# Fitting an antibody to a bacterial MoaD/ThiS protein

The target was a small bacterial protein of the MoaD/ThiS family. Its binding site spanned a face of beta strands, the neighbouring loops, a short helix and the glycine-rich C-terminal tail.

Target sequence: MQIVLRSNFDIAGMQGGDTVELREGASVRSLLDLVAQRCQLTLIDSKSGQIKGSDFTIILNGKEYPFWPQGLATPLQDADVVQILVMPLAGG

Starting antibody Fv: VH: QVQLVQSGSELKKPGASVKVSCKASEYTFTFYYMNWVKQAPGQGFEWMGWIFTFNGKPTYAQGFTGRFVFSLDTSVSTAYLQISSLKAEDTATYYCANGLNGVINYWGQGTTVTVSS VL: DVVMTQTPPSLPVNPGEPASISCRSSQSVLYSDGNNYLHWYLQKPGQSPQLLIYKASNRASGVPDRFSGSGSGTDFTLKISWVEAEDVGVYFCSQQSESGVTFGGGTKLEIK

Here is the predicted structure of the unmutated complex.
Amino acid sequence: MQIVLRSNFDIAGMQGGDTVELREGASVRSLLDLVAQRCQLTLIDSKSGQIKGSDFTIILNGKEYPFWPQGLATPLQDADVVQILVMPLAGG
Amino acid sequence: QVQLVQSGSELKKPGASVKVSCKASEYTFTFYYMNWVKQAPGQGFEWMGWIFTFNGKPTYAQGFTGRFVFSLDTSVSTAYLQISSLKAEDTATYYCANGLNGVINYWGQGTTVTVSS
Amino acid sequence: DVVMTQTPPSLPVNPGEPASISCRSSQSVLYSDGNNYLHWYLQKPGQSPQLLIYKASNRASGVPDRFSGSGSGTDFTLKISWVEAEDVGVYFCSQQSESGVTFGGGTKLEIK
């Protein structure tokens, strides 16, 4: 399946269109692991298994990470749009 | 400094339409939600919904799914609220406000729409 | 819909005295990331709202340390350790959930 990936930072191995191919039934976690590997970034806190604080904002089809009922285990579907943003506008 | 500058206040008759603009500056417009919030005279706030600026997909709160339309022009970093078939109860100040990380942060100055016969 | 109940609706205070405002949500606003998506705003007379406190206890940039937020789950408190004349206005809590945003009814802080 093809996932539309958008970021405000460069991801190594990405080409025009900013799409990523994943196996059917892959989760958001699988996508984030791939991105973390390609960018040499740590996106997920190894102790909690959650997204690291306010350093990153992850958005799936217009919904932010903390509001996904299945969390990082949320299954992706073909043509899903995922945005990964670093150092976004802080609430303060 | 992030700025959200809204169009000027308007006096309208029932049945007319209004289009409020909200021009954003000093941040990347397409990375943030744009919220619309209603404040009726002497009252608190009602969240009307937001628009996902990446693809222009609106989400409307319950009660705002009919006569209200959110739209964008990303070439000029501007969000719009259109209200059709105006009613007296639409008299309010309308705010645009950007949001991310589960927080509404910066607010426009507000646009007062007055609907009177 | 998440209902936000804010008390008191009006809060007259002498300068230099503490103030406390309560906000209760009809359901928990604590999410799996450990954050409470409960925020506080101030609307000064004739102005648009400004963010004071986000995610229950974090002060927004430029907000004096006499403002503090506390609470978790459904019960939250905004405290002003001493009130100054510039603090006059209407204070609102808000929450954000998967179904959107709702606001408390507001607390009008006034100088006696």
């Amino acid at each position: 399946m093809q996932i539309v990936l958008r970021s405000n930072f460069d991801i190594a191995g990405m080409q025009g269109g900013d799409t990523v191919e994943l196996r059917e039934g892959a989760s958001v976690r699988s996508l984030l692991d791939l991105v973390a590997q390609r960018c040499q970034l740590t996106l997920i806190d190894s102790k909690s298994g959650q997204i690291k604080g306010s350093d990153f904002t992850i958005i799936l089809n217009g919904k932010e990470y903390p509001f996904w009922p299945q969390g990082l285990a949320t299954p992706l579907q073909d043509a899903d749009v995922v945005q990964i943003l670093v150092m976004p506008l802080a609430g303060g | 400094q992030v700025q959200l500058v809204q169009s000027g206040s308007e006096l309208k008759k029932p049945g007319a339409s209004v289009k409020v603009s909200c021009k954003a500056s000093e941040y990347t417009f397409t990375f943030y939600y744009m919220n619309w919030v209603k404040q009726a005279p002497g009252q608190g706030f009602e969240w009307m919904g937001w628009i996902f600026t990446f693809n222009g997909k609106p989400t409307y709160a319950q009660g705002f799914t009919g006569r209200f339309v959110f739209s964008l022009d990303t070439s000029v970093s501007t969000a719009y609220l259109q209200i059709s078939s105006l009613k007296a109860e639409d008299t309010a100040t309308y705010y645009c406000a950007n949001g991310l990380n589960g927080v509404i942060n910066y607010w426009g100055q507000g646009t007062t729409v007055t609907v009177s016969s | 819909d998440v209902v936000m109940t804010q008390t008191p609706p009006s809060l007259p205070v002498n300068p230099g005295e503490p103030a406390s405002i309560s906000c209760r949500s009809s359901q928990s606003v604590l999410y799996s990331d450990g954050n409470n998506y409960l925020h506080w705003y101030l609307q000064k007379p004739g102005q648009s709202p400004q963010l004071l406190i986000y995610k229950a206890s974090n002060r927004a940039s430029g907000v004096p340390d006499r403002f503090s937020g506390s609470g978790s789950g459904t019960d939250f408190t905004l405290k002003i350790s001493w009130v100054e004349a510039e603090d006059v206005g209407v204070y609102f809590c808000s929450q954000q959930s998967e179904s959107g945003v709702t606001f408390g009814g507001g607390t009008k802080l006034e100088i006696k």

Every verdict on binding here came from scoring interfaces in predicted structures, so neither structures nor outcomes were measured. Residues are numbered sequentially along each chain, not by an antibody convention. Each candidate was built on and compared with the current lead, initially the starting antibody.

## The CDR1 loops and the strand face

The first candidate swapped light-chain Asp33 to Leu and was expected to be a weaker binder. The aspartate, in CDR-L1, had only brushed target Gln50, Tyr65 and Pro66. The leucine version could not be placed confidently on the target. A polar group may have suited this rim better than a greasy one, but such faint contacts explained little.

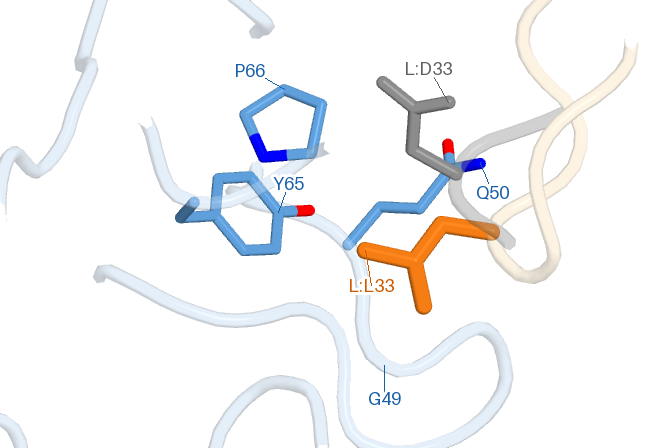
Light-chain Asp33 to Leu near target Gln50, Tyr65 and Pro66, with the old side chain in gray, the new one in orange and target residues in blue. Each close-up shows one of several predicted models, with close polar atoms joined by dashes; the text goes by what most predictions agree on, which may be fewer bonds.

Next came heavy-chain Tyr32 to Ile, heavy-chain Leu100 to Asn and light-chain Ser97 to Met, a combination expected to hurt. Tyr32 had rested on Leu89 in the target's tail, Leu100 had covered target Thr57 and Leu85, and Ser97 had grazed target Phe67. No reliable complex emerged. Losing nonpolar surface on the heavy chain was a plausible cause, though no single swap could be blamed.

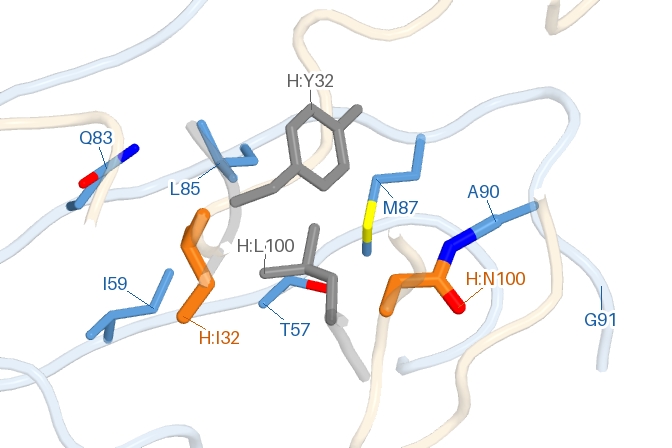
Heavy-chain Leu100 to Asn and Tyr32 to Ile, with target Thr57, Ile59, Leu85 and Met87.

Swapping heavy-chain Phe54 to Arg was expected to weaken binding. This CDR-H2 ring had lain against Arg6 and Val81 on the target's strands. The new pose was uncertain, but a positive charge beside target Arg6 would probably have been repelled.

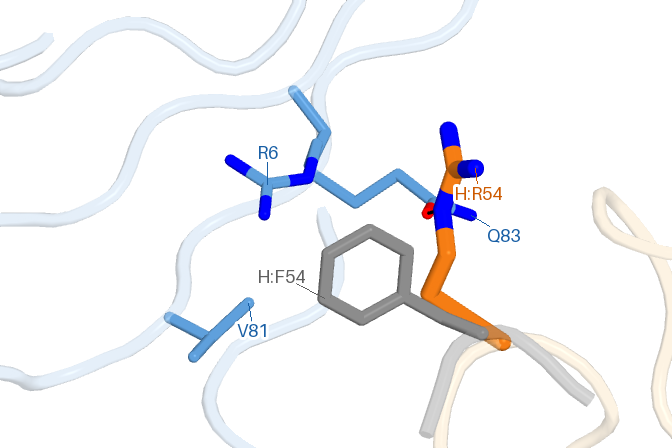
Heavy-chain Phe54 to Arg beside target Arg6, Val81 and Gln83.

A candidate pairing heavy-chain Tyr32 to Lys with light-chain Arg59 to Phe was expected to bind more weakly. Arg59, in CDR-L2, had made no steady contact with the target, whereas Tyr32 had leaned on target Leu89. That made the lysine the likelier culprit, although two simultaneous swaps and no dependable pose left the matter open.

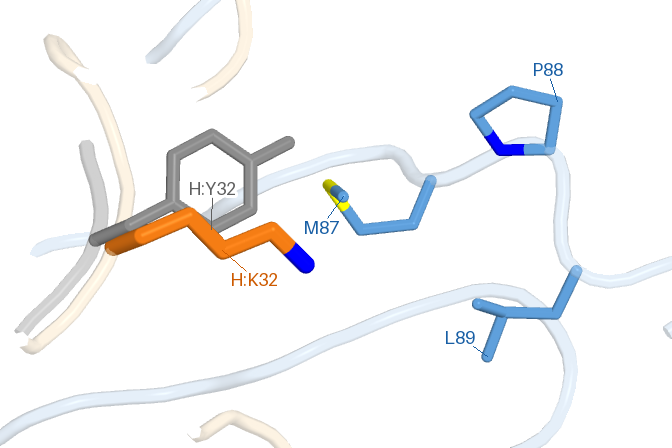
Heavy-chain Tyr32 to Lys beside target Met87, Pro88 and Leu89.

Heavy-chain Phe54 to Tyr was expected to help, and this candidate became the current lead. Tyrosine kept the ring against target Arg6 and Val81 and added a hydroxyl, which may have suited a partly polar patch, though no new hydrogen bond appeared there. Farther away, heavy-chain Tyr106 settled against target Gly92 and hydrogen-bonded to its backbone, while light-chain Gln96 eased off target Phe67. Some of the benefit may therefore have been indirect.

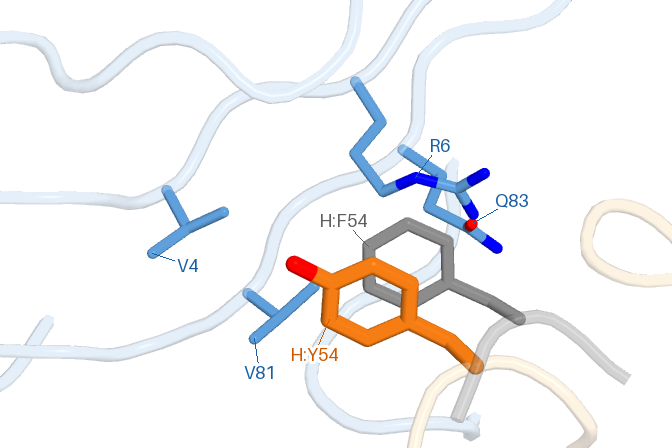
Heavy-chain Phe54 to Tyr among target Val4, Arg6, Val81 and Gln83.

## CDR-H3, CDR-H2 and the light-chain edge

Heavy-chain Asn101 to Met, together with light-chain Ser32 to Ala, was expected to give a stronger binder, and both swaps were carried forward. Asn101, in CDR-H3, had hydrogen-bonded to target Thr57 and touched Pro88. Methionine instead lay against target Lys63 and Phe67 while preserving the backbone hydrogen bond to Glu64. Its flexible, nonpolar side chain plausibly suited the aromatic ring and the lysine's hydrocarbon stem.

Heavy-chain Phe31 also gained a backbone hydrogen bond to target Gln83, while heavy-chain Phe52 lost its contacts with target Ile59 and Gln83. Light-chain position 32 only skimmed target Gln50 before and after, but its share of the effect was not isolated.

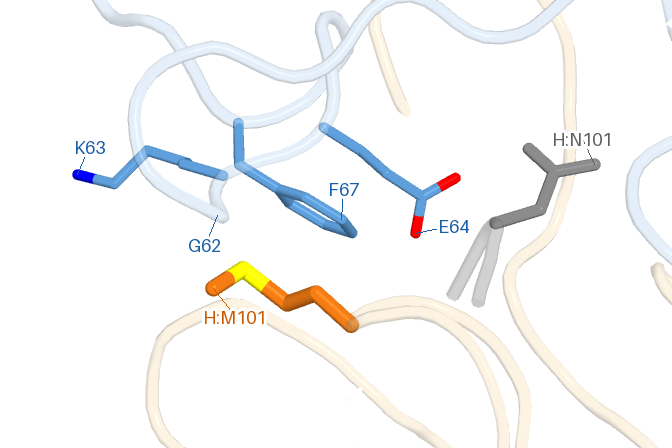
Heavy-chain Asn101 to Met near target Lys63, Glu64 and Phe67, with the old binder laid onto the new pose.

With heavy-chain Tyr54 to Val, binding was expected to stay about the same, so the current lead kept its tyrosine. The shorter valine scarcely reached target Arg6, Val81 and Gln83. At the tail, however, heavy-chain Tyr32 picked up target Pro88, and heavy-chain Asn98 hydrogen-bonded to the backbone of target Gly91, perhaps compensating. A ring at position 54 was apparently dispensable here, which pointed toward charge as arginine's earlier problem.

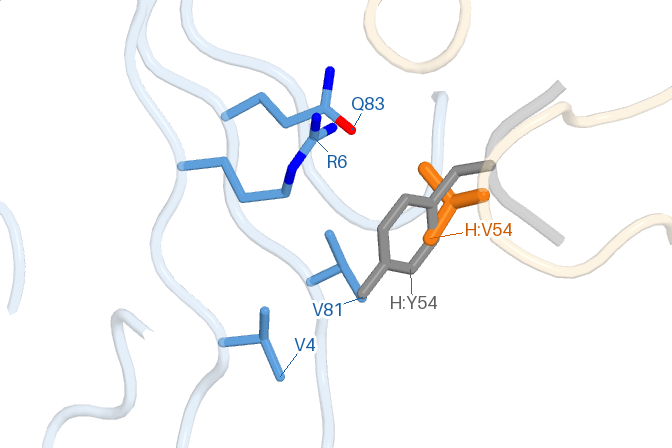
Heavy-chain Tyr54 to Val among target Val4, Arg6, Val81 and Gln83.

Heavy-chain Gly102 to Asn was expected to make little difference, and the current lead stood. Glycine had held target Glu64 through a backbone hydrogen bond. Asparagine kept that bond, added another from its side chain, and nestled against target Glu64 and Phe67. Meanwhile, heavy-chain Tyr32 and Tyr106 lost contacts with the tail, which may have cancelled the local gain.

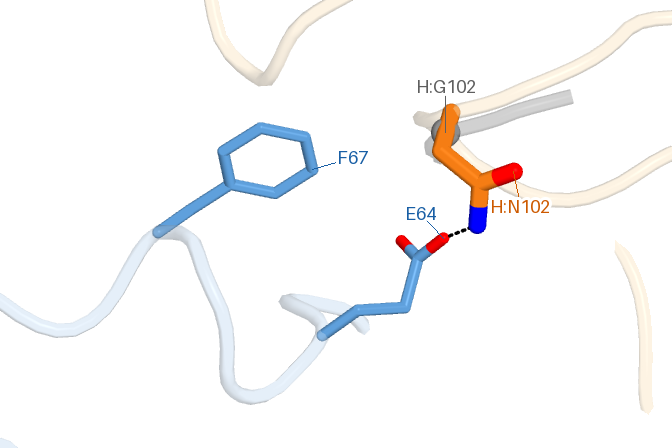
Heavy-chain Gly102 to Asn beside target Glu64 and Phe67.

Another candidate combined heavy-chain Gly102 to Asn, heavy-chain Val103 to Lys and light-chain Tyr31 to Phe. It was expected to be a stronger binder, and all three swaps entered the current lead. Asn102 again engaged target Glu64 and Phe67. Where Val103 had hardly reached target Leu89, the longer lysine extended to Gly92 at the tail's tip. Light-chain Phe31 stayed against target Phe67, suggesting that this contact needed no hydroxyl.

Contacts along the tail shifted too: heavy-chain Tyr27 met target Leu89, and heavy-chain Tyr32 moved its hydrogen bond from the backbone of target Pro88 to that of Leu89. Since Asn102 alone had been neutral, the gain seemed to need at least one of its companions.

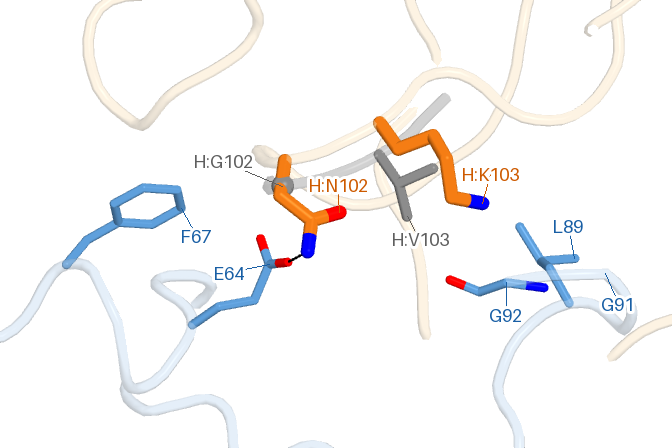
Heavy-chain Gly102 to Asn and Val103 to Lys, with target Glu64, Phe67, Leu89 and Gly92.

In CDR-L3, light-chain Gln96 to His was expected to help and was kept. Glutamine had only grazed target Phe67, and histidine made no steady target contact at all. Nearby, light-chain Tyr37 gained contact with Phe67 as light-chain Ser97 lost it. The histidine may have adjusted how the loops sat around that ring, but the contacts offered no direct explanation.

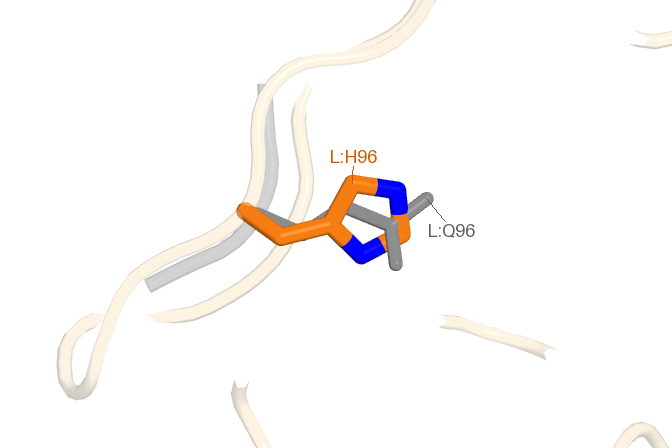
Light-chain Gln96 to His, with no target residue close enough to be drawn.

## CDR-H1 and CDR-H3 at the centre of the site

Heavy-chain Tyr33 to Arg was expected to hurt badly. Tyrosine had lain against target Gly62 and hydrogen-bonded to its backbone. Arginine kept the bond and formed a salt bridge with target Glu64, but gave up the close packing. Heavy-chain Tyr32, Asn98 and Met101 also lost their respective contacts with target Pro88, Leu89 and Lys63. A charge pair with a glutamate already held by CDR-H3 apparently could not repay the poorer fit.

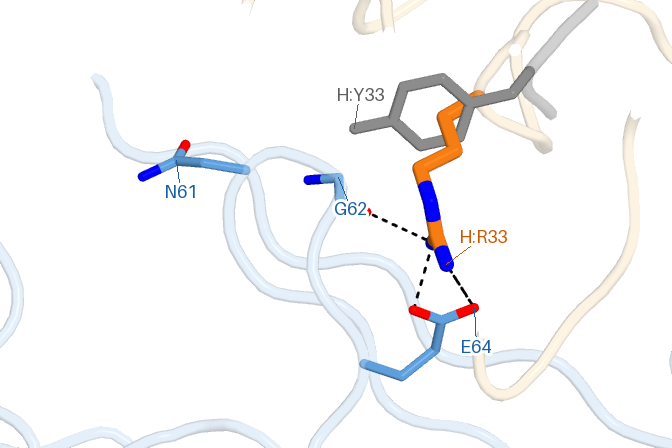
Heavy-chain Tyr33 to Arg beside target Asn61, Gly62 and Glu64.

Tried alone, heavy-chain Tyr32 to Lys was expected to produce a far weaker binder. In the current lead, this ring sat among target Leu85, Pro88 and Leu89, a hydrophobic cluster where the strand ran into the tail. With lysine, no trustworthy pose was found. The single swap suggested that a thin, charged side chain was a poor substitute for a broad ring on this surface.

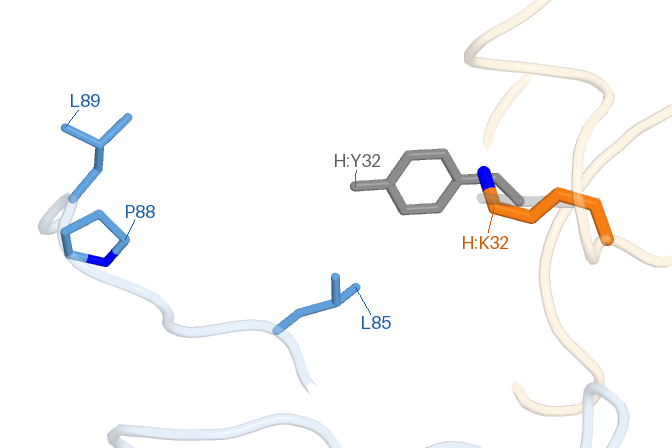
Heavy-chain Tyr32 to Lys among target Leu85, Pro88 and Leu89.

Swapping both heavy-chain Asn98 to Arg and heavy-chain Leu100 to Arg was expected to weaken binding sharply. Asn98 had touched target Leu89, and Leu100 had fitted against target Ile59, Glu64 and Pro88. The new complex could not be modelled with confidence. Bulky cations probably suited these largely nonpolar surroundings poorly, even with Glu64 close by, though their effects could not be separated.

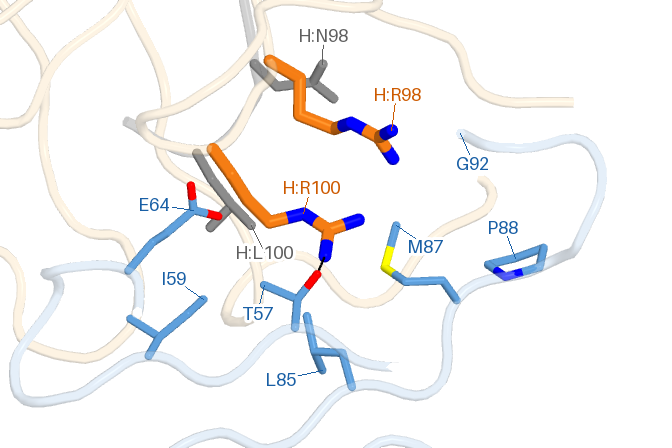
Heavy-chain Asn98 to Arg and Leu100 to Arg, with target Ile59, Glu64, Leu85 and Pro88.

A candidate carrying heavy-chain Thr30 to Glu, Met101 to Tyr and Asn102 to Arg was expected to bind much more weakly. Thr30 had hydrogen-bonded to target Arg6 through both backbone and side chain, while Met101 and Asn102 had gripped target Glu64 and Phe67. On paper, the new charges complemented target Arg6 and Glu64, yet no convincing pose resulted. All three replacements were larger, so crowding was one possible cause.

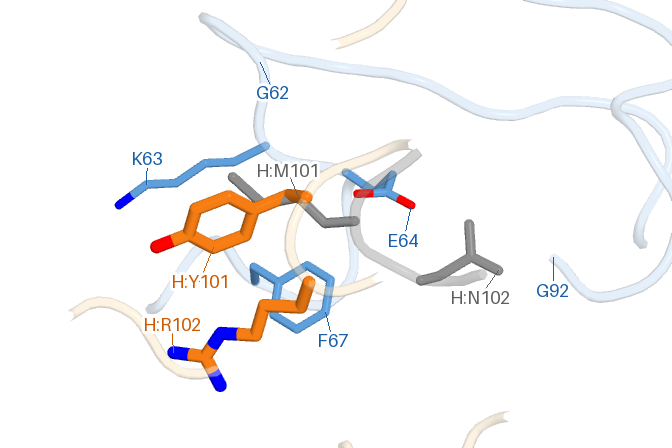
Heavy-chain Met101 to Tyr and Asn102 to Arg near target Lys63, Glu64 and Phe67.

Heavy-chain Met101 to Asn and Asn102 to Gly restored two starting residues, a change expected to hurt greatly. Both backbone hydrogen bonds to target Glu64 survived, but the side-chain bond disappeared, along with the pair's packing against target Lys63, Glu64 and Phe67. Heavy-chain Leu100 returned to target Thr57 and Leu85, and several CDR-H1 contacts were lost. Backbone bonds alone seemed insufficient to hold the current lead's arrangement.

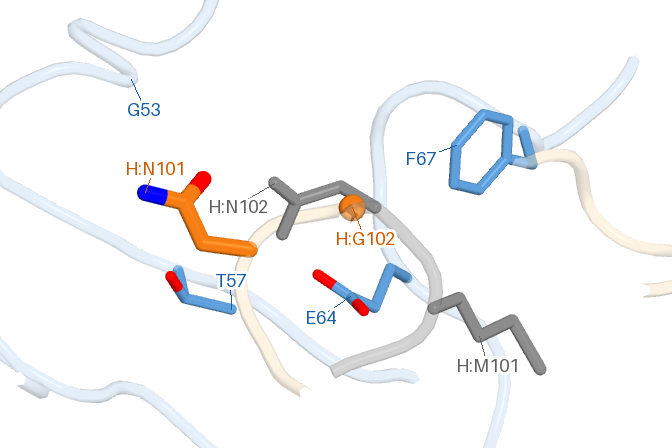
Heavy-chain Met101 to Asn and Asn102 to Gly near target Thr57, Glu64 and Phe67, with the old binder laid onto the new pose.

## The whole interface

The best design overall was the candidate that introduced light-chain His96. It also carried light-chain Phe31 and Ala32, plus heavy-chain Tyr54, Met101, Asn102 and Lys103. Its interface was predicted with confidence, and it was expected to be a far stronger binder than the starting antibody.

Final sequence: VH: QVQLVQSGSELKKPGASVKVSCKASEYTFTFYYMNWVKQAPGQGFEWMGWIFTYNGKPTYAQGFTGRFVFSLDTSVSTAYLQISSLKAEDTATYYCANGLMNKINYWGQGTTVTVSS VL: DVVMTQTPPSLPVNPGEPASISCRSSQSVLFADGNNYLHWYLQKPGQSPQLLIYKASNRASGVPDRFSGSGSGTDFTLKISWVEAEDVGVYFCSQHSESGVTFGGGTKLEIK

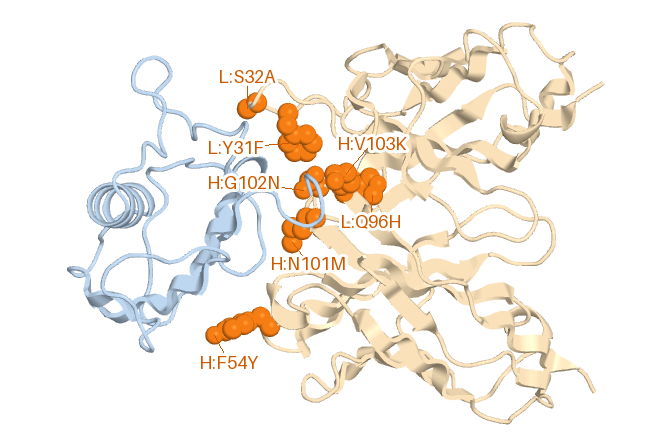
The whole final complex, with the target in pale blue, the binder in pale orange and side chains that differ from the start as orange spheres.

The predictions favored an aromatic CDR-H1: heavy-chain Phe31 against target Arg6, Asn8 and Leu85, heavy-chain Tyr32 against target Leu85, Pro88 and Leu89, and heavy-chain Tyr33 over target Gly62. Beside target Arg6, the best design kept a small hydrogen-bonding threonine at heavy-chain position 30 and an uncharged residue at position 54, where tyrosine and valine fared similarly.

In CDR-H3, they favored nonpolar side chains at heavy-chain positions 100 and 101, followed by a neutral amide at 102 when accompanied by heavy-chain Lys103 and light-chain Phe31. This loop held target Glu64 through hydrogen bonds and shared target Phe67 with the rings of light-chain Phe31 and Tyr37. At the light-chain edge, aspartate was preferred to leucine at position 33, and histidine to glutamine at 96.

The main things to avoid, by these predictions, were reverting heavy-chain positions 101 and 102 together and putting long, charged side chains in place of the heavy chain's packed rings and leucine, even where a salt bridge looked within reach.